# Mutations in a minibinder against exosporium protein C

The target is exosporium protein C from Bacillaceae.

Target sequence: MLDFQTVQPRNSTNPGDPEPIPHSPNRLTLATLIVTIPRFITINTVELIATVGVQGLSGTSQLKFRIFRDGAQIFQTQTGVESDPTSEVFYIETFQAIDNNLRFGTHTFVLTVENATAGTEAAVVGPISFSALAIRRGRTGSEGSCD

Starting binder sequence: SRRLREILASGPFSIRRGYAKLQNILAYMAEELGDEDPEAVRQAVEFQLRRFEEIAEQLLEASQ

This is the structural model for those sequences.
Amino acid sequence: MLDFQTVQPRNSTNPGDPEPIPHSPNRLTLATLIVTIPRFITINTVELIATVGVQGLSGTSQLKFRIFRDGAQIFQTQTGVESDPTSEVFYIETFQAIDNNLRFGTHTFVLTVENATAGTEAAVVGPISFSALAIRRGRTGSEGSCD
Amino acid sequence: SRRLREILASGPFSIRRGYAKLQNILAYMAEELGDEDPEAVRQAVEFQLRRFEEIAEQLLEASQ
């Protein structure tokens, strides 16, 4: 294991304290992680996992989640959330991103969300969980796949 | 894990859907990264399952 970092900026679901999700192109920063890659580990993988509790407030919102490494986008996903008051009111959005062969040193990962649908409203109600696991891949002198 | 199974048997769809996505992610970690660093993968899997159980309990409380 090269590094394992976790943050929970919101530890609970609190519908009494919603954070409105801005419409594109504005973004809400949900979490930040810093991952360190040791020198000489040139073949590596970072596994990123996010879990975000959201609520649809009005209409049907297409929420876009993005992950940036050192200011460059490496991942996005989009999910629809409804505001139907007669069904479940809370959504847990869970997703992963994979990043490979990071340079040695420190890397900053930023998780964001935005609402891509004009005229709709959605909010983060929590929780927010964001984690990164950095693993060395393959060794010099190893051949074939590890099955 | 007994408590998580109880939540999954009768809990809200959003929790069940979120768990299904997490299971797929953890299966990926075990299959693709498990041979590279088994202990790191085991630790990360245990963390993610425990964290999800906490999240699911809090969501149920908030839903009333």
């Amino acid at each position: 294991m090269l590094d394992f970092q976790t943050v929970q900026p919101r530890n609970s679901t609190n519908p009494g304290d919603p954070e409105p999700i801005p419409h594109s192109p504005n973004r809400l920063t949900l979490a930040t992680l810093i991952v360190t890659i040791p020198r000489f580990i040139t073949i590596n993988t970072v596994e990123l996992i996010a879990t975000v509790g959201v609520q649809g407030l009005s209409g049907t919102s297409q929420l876009k989640f993005r992950i940036f490494r050192d200011g460059a986008q490496i991942f996005q996903t989009q999910t629809g959330v409804e505001s139907d008051p007669t069904s479940e009111v809370f959504y847990i959005e869970t997703f992963q991103a994979i990043d490979n062969n990071l340079r040695f040193g420190t890397h900053t990962f930023v998780l964001t969300v935005e609402n891509a649908t004009a005229g709709t409203e959605a909010a983060v109600v929590g929780p927010i969980s964001f984690s990164a696991l950095a693993i060395r891949r393959g060794r010099t002198g190893s051949e074939g796949s590890c099955d | 894990s007994r408590r998580l199974r109880e939540i999954l048997a009768s809990g809200p769809f959003s929790i069940r859907r979120g768990y299904a996505k997490l299971q797929n992610i953890l299966a990926y970690m075990a299959e693709e990264l498990g041979d590279e660093d088994p202990e790191a993968v085991r630790q990360a899997v245990e963390f993610q399952l425990r964290r999800f159980e906490e999240i699911a309990e809090q969501l149920l409380e908030a839903s009333q």

All structures and binding effects described here are computed, and none has been measured.

## The helix 2 and helix 3 faces

The first variant, Y28Q/A40I, changes binder Y28, which rests on target I98, and binder A40, which rests on target M1. It is predicted to weaken binding, so the starting design remains the reference. Q28 trades the I98 contact for a hydrogen bond to target Q96, while I40 extends to target L133. Lost aromatic packing or crowding at position 40 could be responsible.

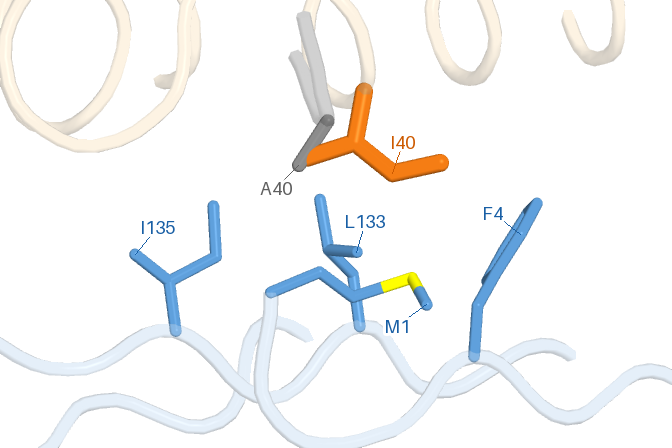
A40I beside target M1, F4, L133 and I135, with the old side chain gray, the new one orange and target residues blue. The close-ups each come from a single predicted structure, whose polar contacts are dashed; the text counts only contacts that most of the models share.

In P12N/E32R, the original loop proline lies against target E88, and E32 only grazes target R137. The pair is predicted to be neutral and is not kept. N12 hardly reaches E88, R32 finds no stable partner, and binder E36 loses its salt bridge to R137, suggesting that these interactions are dispensable.

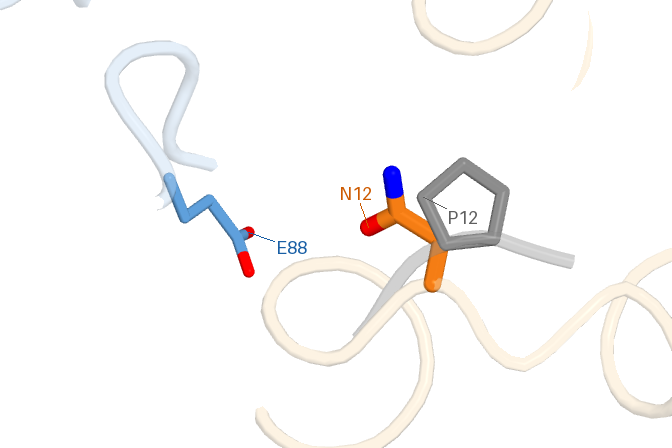
P12N near target E88.

E32Q/F47Y alters the same glutamate along with F47, which lies over target F4 and T6. This variant ranks level with the reference, which stays in place. Q32 remains marginal, and Y47 preserves the phenylalanine's contacts, so the added hydroxyl appears tolerated.

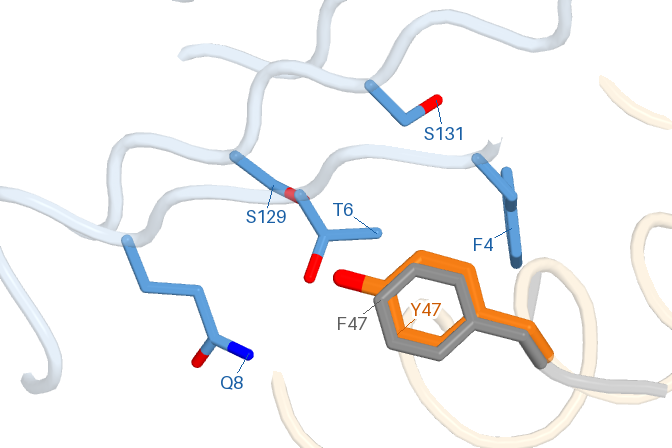
F47Y with target F4, T6, Q8, S129 and S131.

D37E lengthens a binder loop residue that hydrogen-bonds to the backbone of target M1 and leans on target I135. The mutation is expected to hurt and is dropped. E37 keeps both interactions, adds packing on M1 and bonds to the backbone of target R136. These contacts do not explain the decline, although the shorter aspartate may better support the loop.

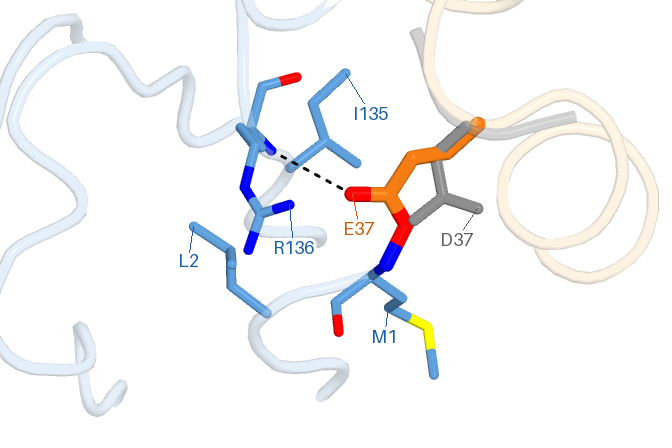
D37E with target M1, L2, I135 and R136.

I25S/F47E replaces I25, seated against target I49, F95 and Q96, and F47, over target F4 and T6. The pair is predicted to be strongly deleterious and is rejected. S25 no longer reaches F95, and E47 makes no lasting target contact. Both changes remove hydrophobic surface from the binder, a plausible cause of the loss.

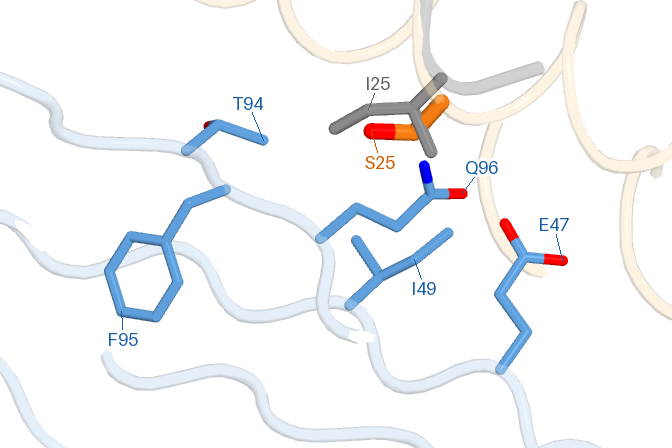
I25S with target E47, I49, T94, F95 and Q96.

## The helix ends

E36Y/A62L changes both ends of the interface. Binder E36 forms a salt bridge with target R137 and a hydrogen bond to the backbone of target G138, while A62 touches target T13 and P15. The variant ranks higher and becomes the reference. Y36 gives up the polar bonds but packs against R137 and G138, and L62 retains the alanine's partners. Larger side chains probably bury more surface, though neither mutation can be credited alone.

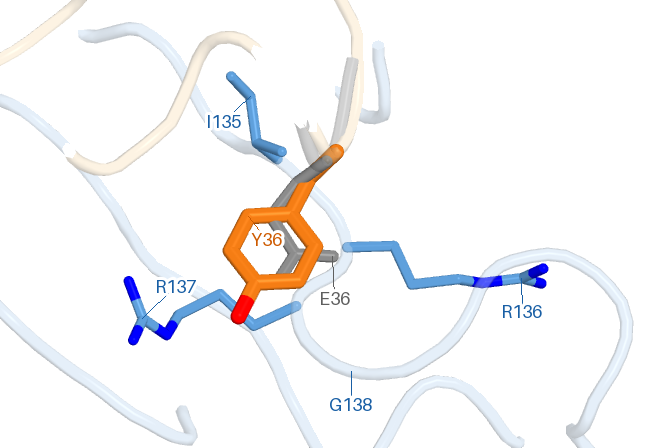
E36Y with target I135, R136, R137 and G138.

## The central strands

F47K/Q48E puts charges in place of F47, over target F4 and T6, and Q48, which contacts target I49 and hydrogen-bonds to target S131. It ranks far lower and is discarded. The variant has no reliably modelled binding arrangement, so its contacts cannot be assigned. Burying charges against this partly nonpolar surface is likely to be costly.

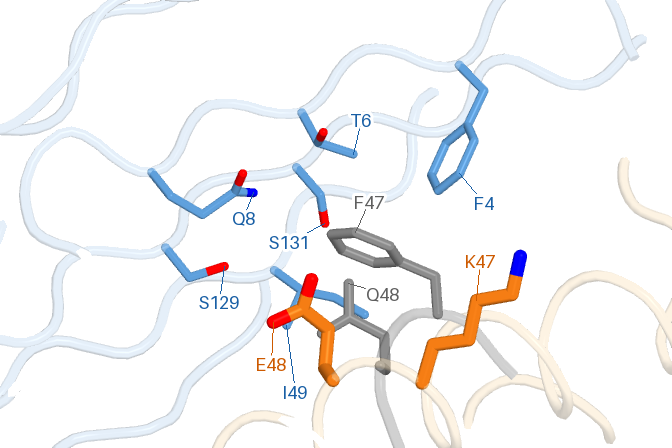
F47K/Q48E laid onto the earlier design's pose, with target F4, T6, Q8, I49, S129 and S131.

M29R/E32D replaces a methionine lying against target E47 and a glutamate without a steady partner. Binding is predicted to weaken sharply, and the reference stands. The placement of this binder is also uncertain. Since position 32 tolerated other changes, M29R is the likelier cause, despite the nearby target acid, although aspartate could also destabilize the helix.

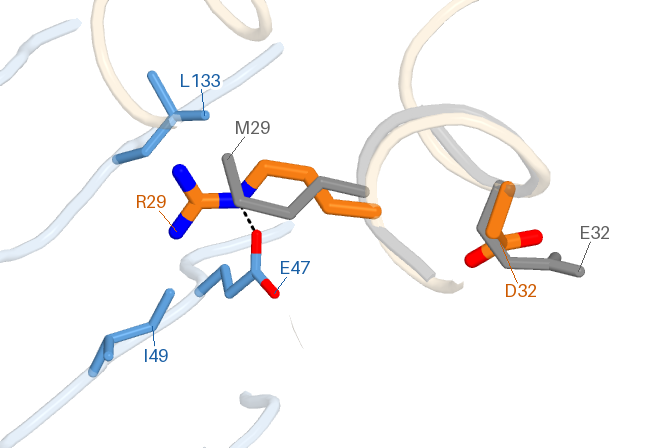
M29R/E32D with target E47, I49 and L133.

I25V/L33A shortens I25, on target I49, F95 and Q96, and L33, on target T45 and I135. The variant ranks much worse and is not retained. V25 keeps the same neighbors, whereas A33 holds only I135. The smaller side chains probably fill the interface less completely.

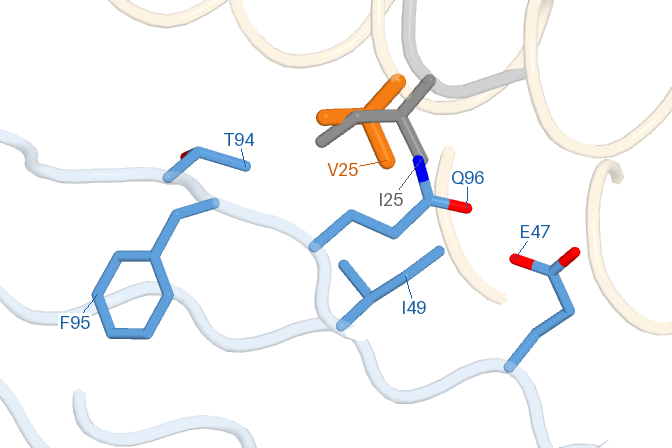
I25V with target E47, I49, T94, F95 and Q96.

In K21S/I25R, the original lysine brushes target E93 and T94, and the isoleucine sits on target I49, F95 and Q96. This combination is expected to hurt considerably and is set aside. S21 gains a hydrogen bond to the T94 backbone, but R25 packs only against Q96. All the replacements of I25 accompany large losses, suggesting a need for its nonpolar bulk, though none is tested alone.

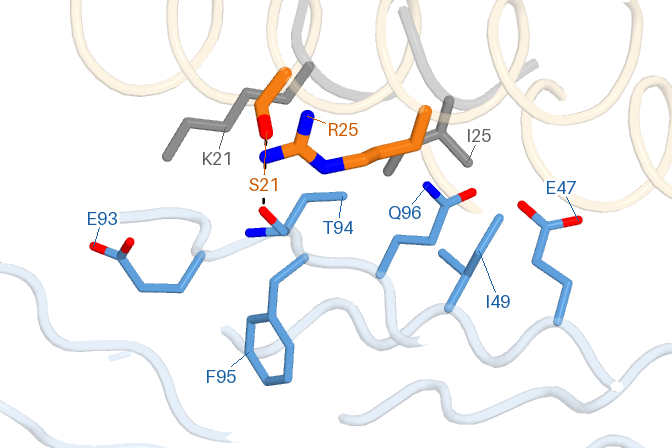
K21S/I25R with target E47, I49, E93, T94, F95 and Q96.

G18A adds a methyl group in helix 2, where the glycine scarcely meets target I92 and T94. It is predicted to strengthen binding and joins E36Y/A62L in the reference. A18 now packs against I92, although binder F13 loses its backbone hydrogen bond to target E88. Alanine probably fills a small gap and also favors the helix more than glycine does.

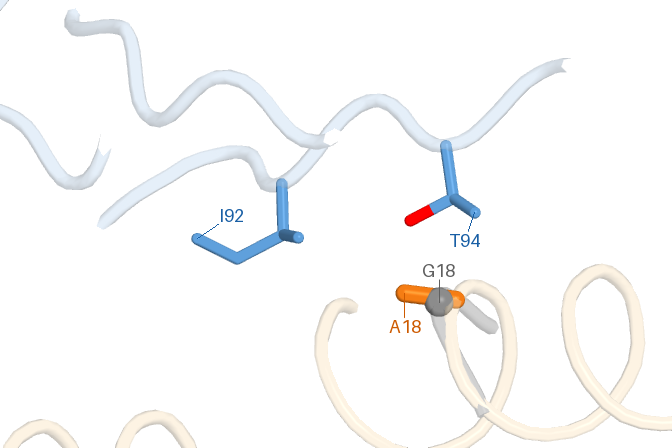
G18A with target I92 and T94.

## Helix 3 and neighboring helix 2 positions

L60V/S63A changes residues near the binder's C terminus, neither of which steadily contacts the target in this reference. The predicted effect is neutral, and the mutations are not carried forward. V60 and A63 likewise lack stable partners, which probably accounts for the indifference.

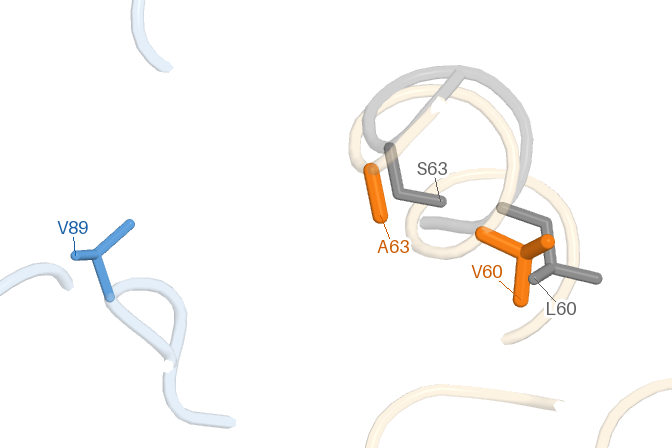
L60V/S63A near target V89.

F47V/Q48N shortens F47, over target F4 and T6, and Q48, which meets target I49 and S131. The pair is predicted to be beneficial and enters the reference. V47 packs on F4 without T6, and N48 preserves both the I49 contact and the S131 hydrogen bond. Farther away, binder F13 regains its bond to target E88, and binder I15 reaches target I92. Smaller, uncharged side chains may let the helices settle better, but their individual effects are unresolved.

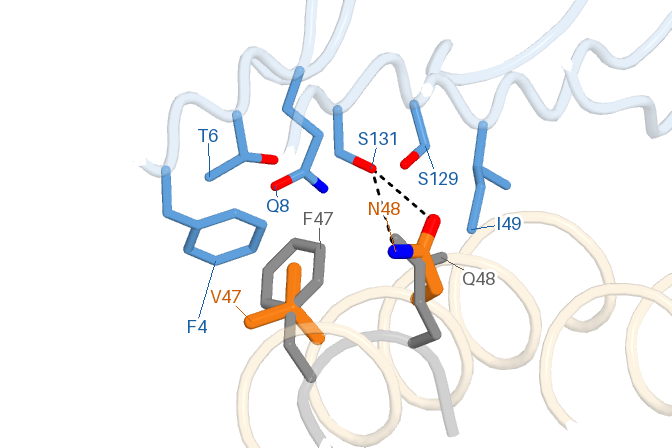
F47V/Q48N with target F4, T6, Q8, I49, S129 and S131.

A40I/E54F enlarges A40, on target M1, and replaces E54, which hydrogen-bonds to target Q8. It ranks far below the reference and is rejected. I40 adds contacts with target F4 and L133, while F54 loses the Q8 bond and only skims target N11 and S12. Either that loss or crowding by isoleucine, also present in the first variant, may contribute.

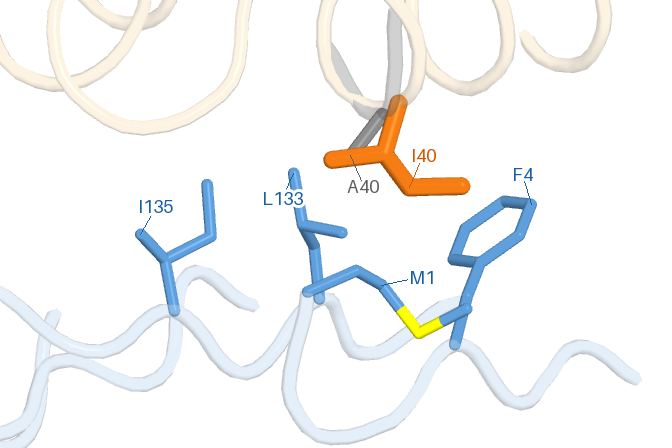
A40I with target M1, F4, L133 and I135.

L22A trims a helix 2 leucine that only lightly touches target I49 and T94. The mutation is predicted to be highly deleterious, leaving the reference unchanged. A22 retains a faint T94 contact, while in helix 3 binder E54 loses target Q8 and binder Q58 loses its packing on target P15 and P127. These distant changes suggest that L22 supports the arrangement of the binder's helices.

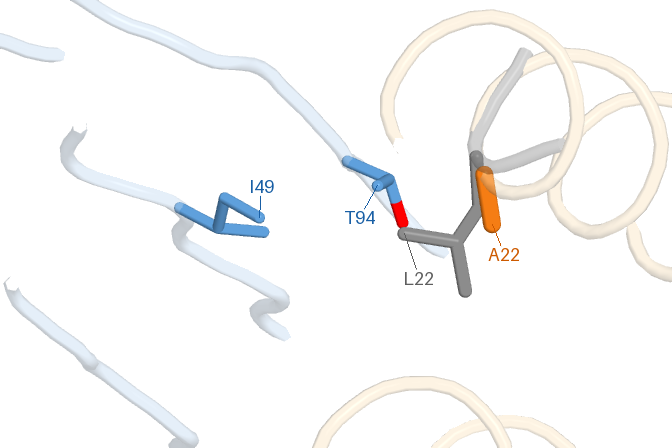
L22A with target I49 and T94.

F13Y/E54L changes F13, whose backbone hydrogen-bonds to target E88, and E54, the partner of target Q8. This variant ranks much lower and is not adopted. Y13 barely meets E88, and L54 has no persistent target contact. Both hydrophobic replacements of E54 accompany large losses, consistent with a useful polar bond, although each comes with another mutation.

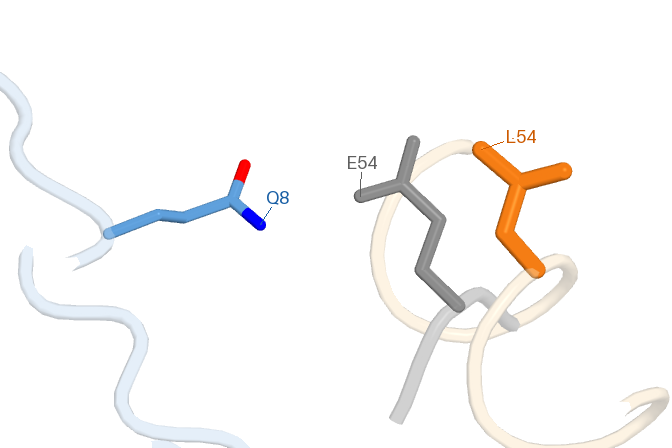
E54L near target Q8.

## The assembled interface

The best design carries G18A, E36Y, F47V, Q48N and A62L. It ranks far above the starting binder, and its interface is modelled with confidence.

Final binder sequence: SRRLREILASGPFSIRRAYAKLQNILAYMAEELGDYDPEAVRQAVEVNLRRFEEIAEQLLELSQ

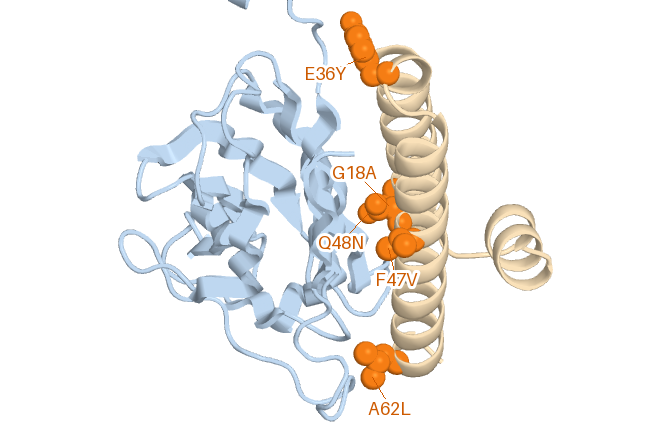
The whole final complex, with the target pale blue, the binder pale orange and side chains that differ from the start shown as orange spheres.

The predictions favor a binder that covers the target's strands with closely fitted nonpolar side chains. Binder I25 lies on target I49 and F95, M29 on target E47 and I49, and L33 on target T45 and I135. Target I92 receives binder A18, F52, I55 and L59, of which only position 18 is varied. Binder L22 appears to support this face from behind. At the ends, bulky binder Y36 and L62 are favored together, the former against target I135 and R137 and the latter against target F90 and V125.

Elsewhere, the predictions favor compact side chains: binder A40 at target M1, D37 bonding to the M1 backbone, and V47 on target F4, paired with N48 bonding to target S131. Polar contacts from binder E54 to target Q8, and from binder F13's backbone and S14 to target E88, also appear worth keeping.

Shortening binder L22 and lengthening D37 are each disfavored on their own. Paired mutations also argue against charges at binder positions 25, 29, 47 and 48, smaller residues at 25 and 33, isoleucine at 40 and hydrophobic residues at 54. Extra contacts alone do not ensure stronger predicted binding.